A phenylalanine in a loop, just beyond the end of a helix, is the landmark of this site on a DUF309 domain-containing protein from Verrucomicrobiota. The binder, a nanobody, gathers framework and CDR side chains around that ring and reaches along the neighbouring helix.

Target sequence: MSKKDHKVAALMEGIEAGEHDPHLVGYLRCFNSQKFYEAHDVLEALWLKDRTGPDGDFFKGMIQFAGAFVHLQKSRNRPAKVLFLRCTTYLSKYPSKFYALDVAGIIKLAKYNASFLEEFEGEGEMLLKNIPELNLNENYTAHKLAD

Starting nanobody: QVQLVESGGGLVQPGGSLRLSCAASGFTLDDDNLLIIGWFRQAPGQGLEAVAAILVYINELYYADSVKGRFTISRDNSKNTLYLQMNSLRAEDTAVYYCAAILNDPSDPSAWERYWGQGTLVTVSS

The two are predicted to dock like this:
Amino acid sequence: MSKKDHKVAALMEGIEAGEHDPHLVGYLRCFNSQKFYEAHDVLEALWLKDRTGPDGDFFKGMIQFAGAFVHLQKSRNRPAKVLFLRCTTYLSKYPSKFYALDVAGIIKLAKYNASFLEEFEGEGEMLLKNIPELNLNENYTAHKLAD
Amino acid sequence: QVQLVESGGGLVQPGGSLRLSCAASGFTLDDDNLLIIGWFRQAPGQGLEAVAAILVYINELYYADSVKGRFTISRDNSKNTLYLQMNSLRAEDTAVYYCAAILNDPSDPSAWERYWGQGTLVTVSS
């Protein structure tokens, strides 16, 4: 097992995912703690196993979304803007509610961040304040995937 | 058609106050597609400077360092109007002030639309 595989396993320790993929829950836990590099790595481990499958672009978009915040943490505002825009092109291929996540809301946040970086380029650190949490919506188990 | 119309500019002495208004039409200030609405200014011979904004999507306020503690941005959704209360005005606050709104473009996942008002002149002089 590689050093990266041991790191990902450690980041997922104690996850009780229920019906959800443990990597997705691990991504959200890391993301909501502003551990964006770790969120990126956790979901990339899942994505590399099935990147050509029908959900590969969804995971790619989510990985890019976390990656954009990594760039913001490093004060790299131009690369962050590019990834916010790029992730929306991948995520837009999927229903607005997907994997029990508000994907439309994630796309809207990514567009918001890209527009902010266009208008307030030197103020990228503001986008690290009050990031909305990404939570699994319990009502999504009562809804089938939207067409 | 989206429109933004500023008013309330004028001549004021240093230390004085003004309140700018921006009347919006073609969208509402509580519109789910409104991402950012705020004030920019351009002093003579200078570029545009962001002054204050409501970062609607994340429910935060932005203020330029030069105006913190002196300017207050607010909105009245019932009147569909954005305000900028400017207190303790200084000569360096002299500029044309523009209202701007950024709306989500629901037809293009990578795009947004930006709208500007015509501007209102604020002159701070003895």
């Amino acid at each position: 097992m590689s050093k990266k595989d041991h790191k990902v396993a450690a980041l997922m320790e104690g996850i009780e995912a229920g019906e959800h993929d443990p990597h997705l829950v691990g991504y959200l836990r890391c993301f909501n703690s502003q551990k964006f590099y770790e969120a990126h790595d956790v979901l990339e481990a899942l994505w590399l196993k099935d990147r050509t499958g029908p959900d590969g672009d969804f995971f790619k978009g989510m990985i890019q979304f976390a990656g954009a915040f990594v760039h913001l943490q490093k004060s790299r505002n131009r690369p962050a803007k590019v990834l916010f825009l790029r992730c929306t092109t991948y995520l837009s291929k999927y229903p607005s509610k997907f994997y029990a996540l508000d994907v439309a809301g994630i796309i809207k946040l990514a567009k918001y961040n890209a527009s902010f970086l266009e208008e307030f380029e030197g103020e990228g650190e503001m986008l690290l304040k009050n990031i909305p949490e990404l939570n699994l919506n319990e009502n999504y188990t009562a809804h089938k995937l939207a067409d | 058609q989206v429109q933004l119309v500023e008013s309330g500019g004028g001549l004021v002495q240093p230390g004085g106050s003004l309140r700018l208004s921006c009347a919006a039409s073609g969208f509402t200030l509580d519109d789910d597609n409104l991402l950012i609405i705020g004030w920019f200014r351009q002093a003579p011979g200078q570029g545009l400077e962001a002054v204050a904004a409501i970062l609607v999507y994340i429910n935060e306020l932005y203020y330029a360092d030069s105006v913190k503690g002196r300017f207050t941005i607010s909105r009245d959704n019932s009147k569909n109007t954005l305000y900028l209360q400017m207190n303790s005005l200084r000569a360096e606050d002299t500029a044309v002030y523009y209202c701007a709104a950024i709306l989500n473009d629901p037809s293009d996942p990578s795009a947004w639309e930006r709208y500007w008002g015509q501007g209102t002149l604020v002159t701070v002089s003895s």

All structures here are computed, and every verdict on binding comes from a prediction about the interface rather than a measurement. Numbering is sequential along each chain and follows no antibody scheme. Each candidate makes one substitution in the parent sequence, meaning the best design so far, and is compared with it.

## Candidate 1: Y62Q

Tyr62 in CDR2 lies against the target's landmark Phe120 and nearby Glu123. With glutamine there, the nanobody is a far poorer predicted binder. No reliable pose emerges, so the cause is an inference: a flexible amide probably cannot cover Phe120 as an aromatic ring does.

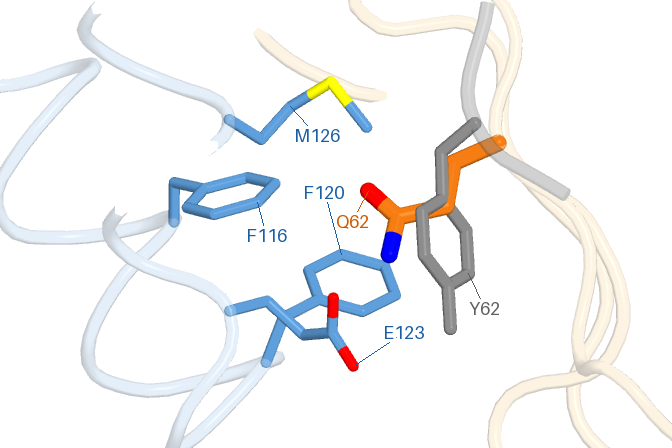
Y62Q near target Phe120 and Glu123, with the old side chain in gray, the new one in orange and target residues in blue. Only one of the repeated predictions is pictured each time, with dashes for its possible hydrogen bonds; the discussion ignores those that don't recur across predictions.

## Candidate 2: P109Q

Glutamine replaces CDR3's Pro109, which rests on target Ser92 and makes a backbone hydrogen bond to Thr88. The candidate ranks far lower, and its placement on the target is uncertain. Proline restricts the backbone and may hold CDR3 in the shape this surface requires.

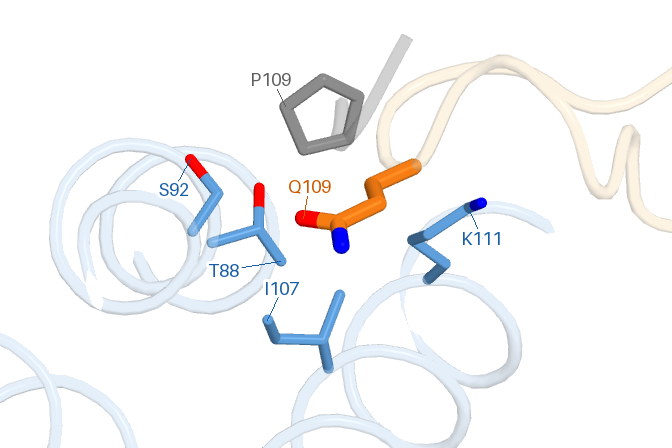
P109Q beside target Thr88 and Ser92.

## Candidate 3: I102V

Ile102 in CDR3 contacts target Glu119, and valine shortens it by one carbon. The substitution is predicted to be harmless but brings no gain, so the parent sequence stays. Val102 only grazes target Ser115 and Glu119, suggesting that close packing here matters little.

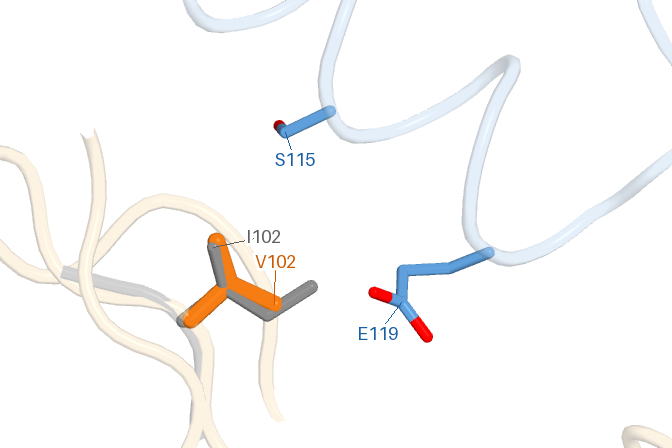
I102V with target Ser115 and Glu119.

## Candidate 4: D32Y

Asp32 in CDR1 meets target Lys108 through a backbone hydrogen bond. Tyrosine in its place gives a better predicted binder, and D32Y is carried forward. The bond persists, and the ring now lies against Lys108. Covering the lysine's hydrocarbon stem may account for the gain in this background.

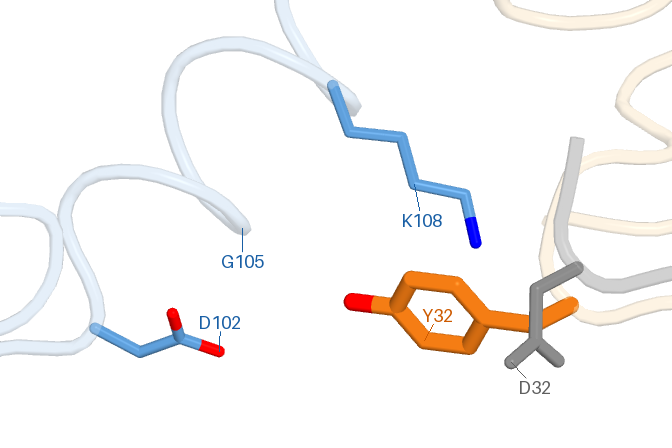
D32Y near target Gly105 and Lys108.

## Candidate 5: L35F

Leu35 in CDR1, which sits against target Lys108 and Tyr112, becomes phenylalanine. This candidate ranks higher and becomes the parent sequence, D32Y+L35F. The ring keeps both partners and also reaches target Lys111. Elsewhere, binder Tyr62 picks up target Met126, and binder Ser110 hydrogen-bonds to target Thr88. A broad, flat side chain plausibly fills the space between the lysines and the tyrosine more fully.

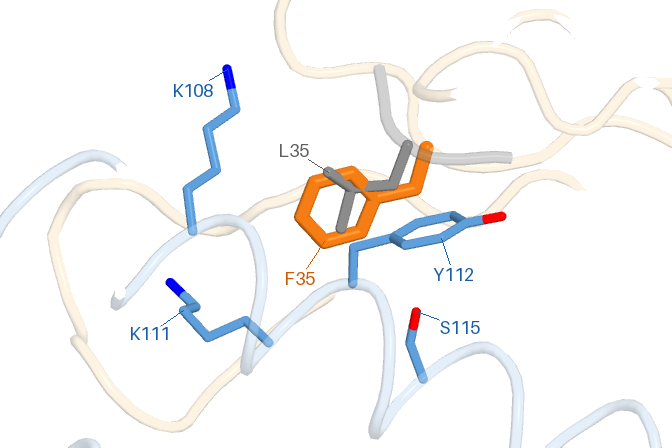
L35F among target Lys108, Lys111 and Tyr112.

## Candidate 6: A53V

Ala53 in CDR2 touches target Phe120, and valine adds two methyl groups to it. The substitution is predicted to be very harmful, leaving no trustworthy model of the complex. The likeliest explanation is crowding, with too little room beside Phe120 for a branched side chain.

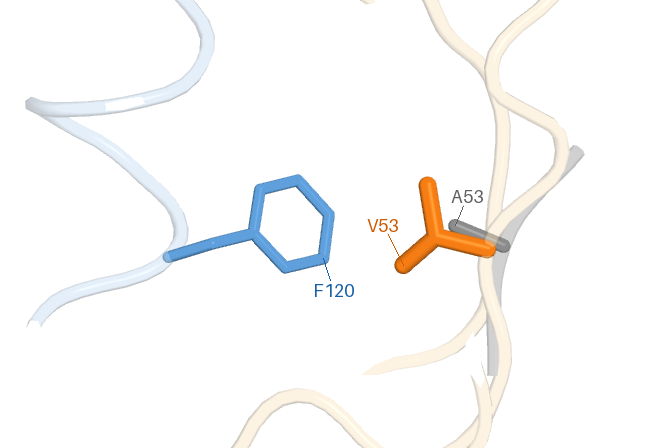
A53V beside target Phe120, with the variant laid onto the parent sequence's pose.

## Candidate 7: F35I

Isoleucine takes the place of binder Phe35, whose ring spans target Lys108, Lys111 and Tyr112. The result ranks far lower and cannot be placed with confidence. Since leucine supported a bound pose earlier, hydrophobicity alone seems insufficient. Isoleucine's branch next to the backbone may fit badly, in addition to the loss of the ring.

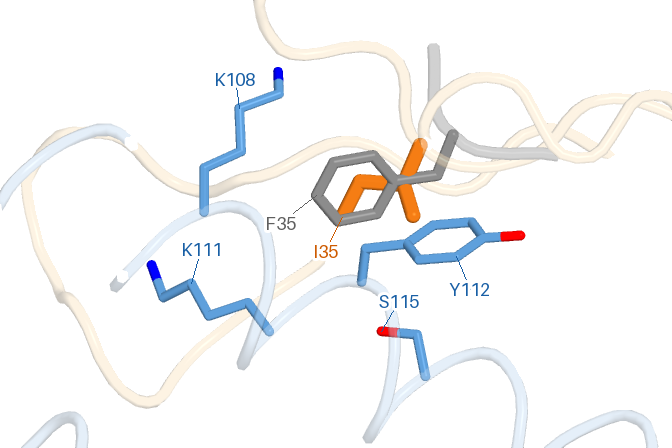
F35I with target Lys108, Lys111 and Tyr112.

## Candidate 8: Y57M

Tyr57 in CDR2 leans on target Lys108, Leu109 and Tyr112. Exchanging it for methionine is predicted to be helpful, and the parent sequence becomes D32Y+L35F+Y57M.

Met57 keeps the same partners, but its neighbours gain some. Binder Ile58 now touches target Asn130 and makes a backbone hydrogen bond to it, while binder Glu60 reaches target Lys129. The Tyr62 contact and Ser110 bond that appeared with L35F are lost. The slimmer, flexible side chain may let CDR2 settle closer to the target loop carrying Asn130.

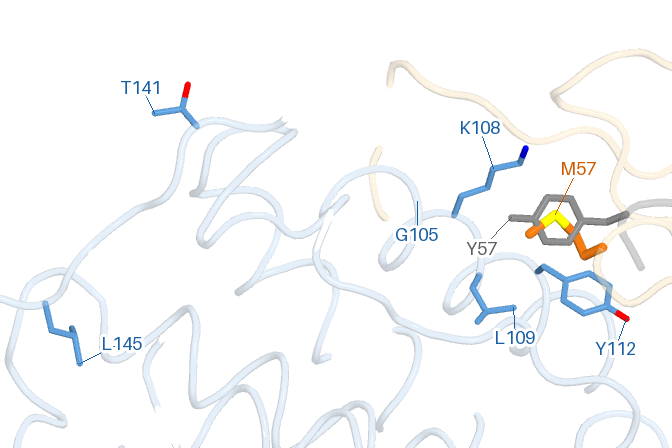
Y57M near target Lys108, Leu109 and Tyr112.

## Candidate 9: I102V

Binder Ile102, still against target Glu119, is shortened to valine in the updated parent sequence. The ranking is essentially unchanged, and isoleucine stays. Valine again only brushes target Ser115 and Glu119, so the tolerance holds in both backgrounds.

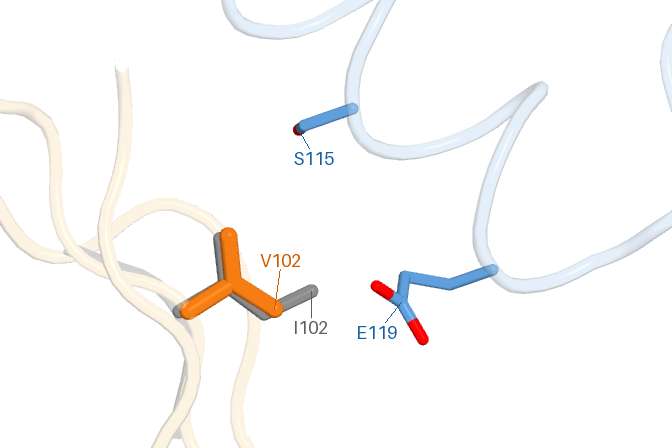
I102V beside target Ser115 and Glu119.

## Candidate 10: I36L

Ile36 in CDR1 nestles among the target's aromatic Tyr112, Phe116 and Phe120. Its isomer leucine makes a much poorer predicted binder, with no dependable pose to inspect. Size and hydrophobicity hardly change, which suggests that this cluster, or the nanobody's own local structure, depends on isoleucine's particular shape.

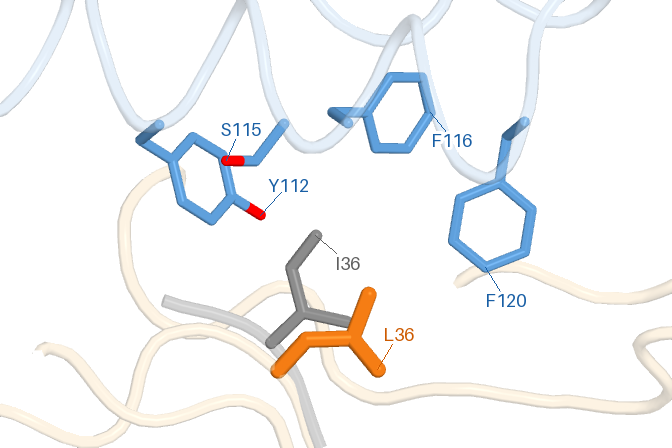
I36L among target Tyr112, Phe116 and Phe120.

## Candidate 11: Y32P

Proline replaces binder Tyr32, which engages target Lys108 through both packing and a backbone hydrogen bond. The candidate ranks lower. The bond survives, but the packing goes. Farther away, binder Phe40 loses target Phe120, and binder Arg114 loses its salt bridge to target Glu118. Those distant changes suggest that proline's rigid backbone shifts how the nanobody sits.

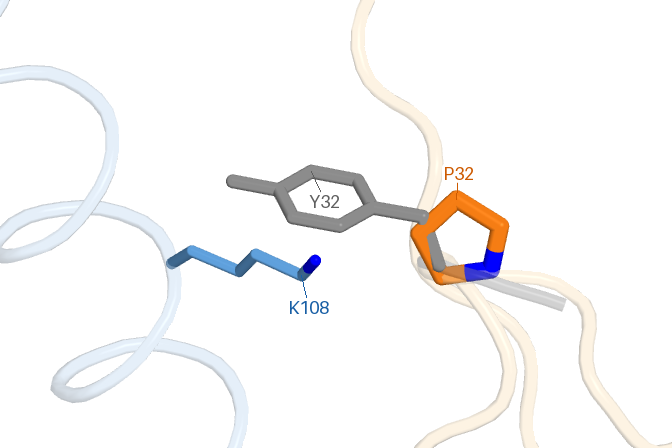
Y32P next to target Lys108.

## Candidate 12: W112F

Trp112 in CDR3 covers target Leu85, Ala114, Ser115 and Glu118. Reducing it to phenylalanine is predicted to be harmful. The smaller ring keeps the other partners but no longer reaches Leu85, and binder Ile58 stops packing against target Asn130. Tryptophan's fused rings probably supply the reach needed to span this patch.

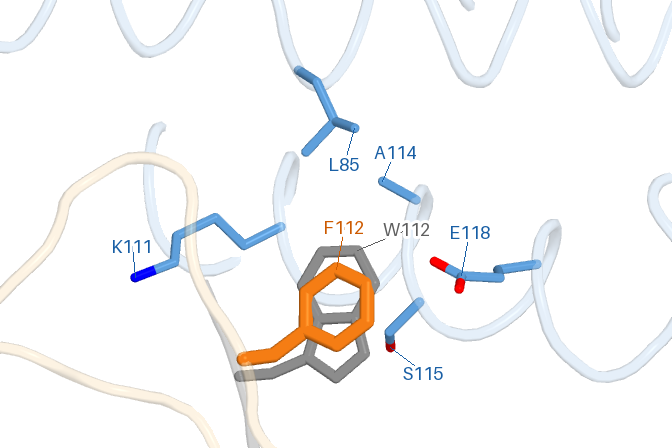
W112F with target Leu85, Ala114, Ser115 and Glu118.

## Candidate 13: Y32D

Binder Tyr32, lying against target Lys108, returns to the starting aspartate. The candidate ranks about level with the parent sequence, which is retained. Only the backbone hydrogen bond remains. The ring's earlier advantage does not show once Phe35 and Met57 are present, and the contacts do not explain why.

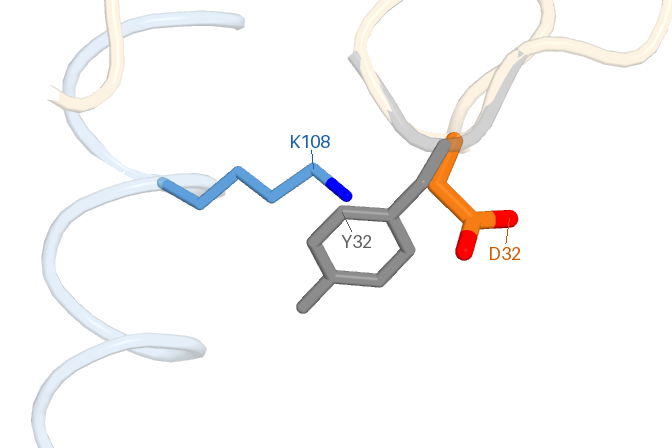
Y32D beside target Lys108.

## Candidate 14: Y62R

Arginine replaces binder Tyr62 where it meets target Phe120 and Glu123. This is a poorer predicted binder. Arg62 touches Phe120 and Met126 and forms a salt bridge with Glu123, and binder Tyr32 gains target Thr141. However, binder Ala53 loses Phe120 and binder Leu55 loses Met126. The charge pair apparently does not repay the disturbed hydrophobic packing. Taken with Y62Q, this points to a preference for the aromatic ring.

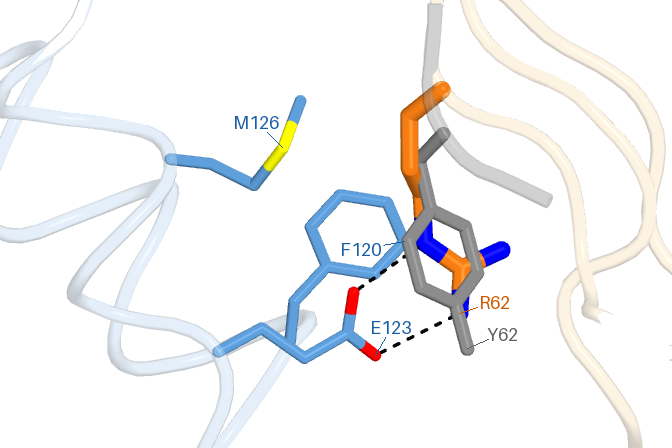
Y62R near target Phe120, Glu123 and Met126.

## Candidate 15: Y32F

Phenylalanine removes just the hydroxyl from binder Tyr32, the ring resting on target Lys108. The substitution is predicted to be harmless, without benefit, and is not carried forward. Phe32 keeps the backbone hydrogen bond but loses the packing. As with aspartate, that contact seems dispensable in this parent sequence, which supports a backbone explanation for proline's penalty.

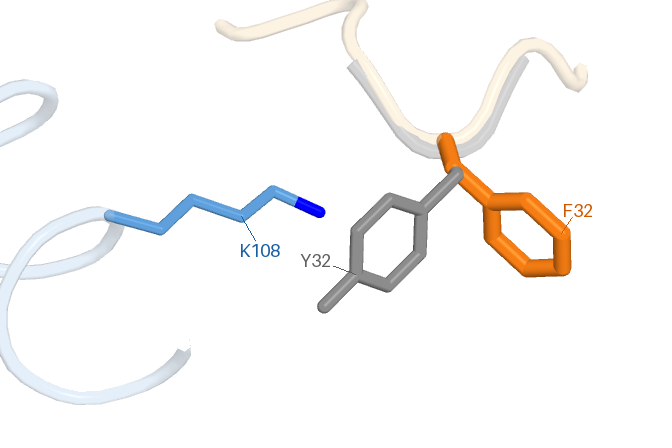
Y32F with target Lys108.

## What the predictions favor

The best design overall is D32Y+L35F+Y57M, a far better predicted binder than the start, with a confidently modelled interface.

Final sequence: QVQLVESGGGLVQPGGSLRLSCAASGFTLDDYNLFIIGWFRQAPGQGLEAVAAILVMINELYYADSVKGRFTISRDNSKNTLYLQMNSLRAEDTAVYYCAAILNDPSDPSAWERYWGQGTLVTVSS

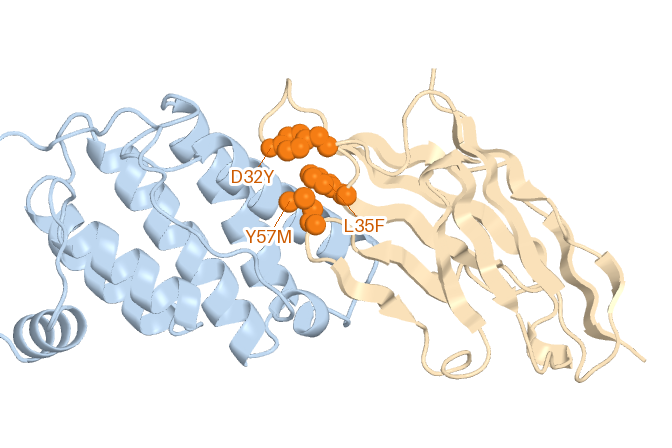
The whole final complex, with the target in pale blue, the binder in pale orange and the side chains of D32Y+L35F+Y57M as orange spheres.

The predictions favor a closely fitted hydrophobic surface around target Tyr112, Phe116 and Phe120. On the binder, that means isoleucine at 36, a small alanine at 53 and aromatic tyrosine at 62. Binder Phe40, Ala50 and Leu55 complete this surface, though no candidate tests them. Beside target Lys108 and Tyr112, the preferred binder residues are a flat phenylalanine at 35 and a flexible methionine at 57.

In CDR3, the predictions favor rigid Pro109 and the large Trp112. The modelled interface also has untested polar contacts: CDR3 hydrogen bonds around target Lys111, salt bridges from binder Arg114 to target Glu118 and Glu119, and CDR2 hydrogen bonds to target Asn130.

Binder positions 32 and 102 allow some freedom. In the final background, tyrosine, phenylalanine and aspartate rank alike at 32, as do isoleucine and valine at 102. The predictions argue against proline at 32, isoleucine at 35, leucine at 36, added bulk at 53, glutamine at 109 and a smaller ring at 112. They also disfavor trading Tyr62 for a flexible polar side chain, even one that gains a salt bridge.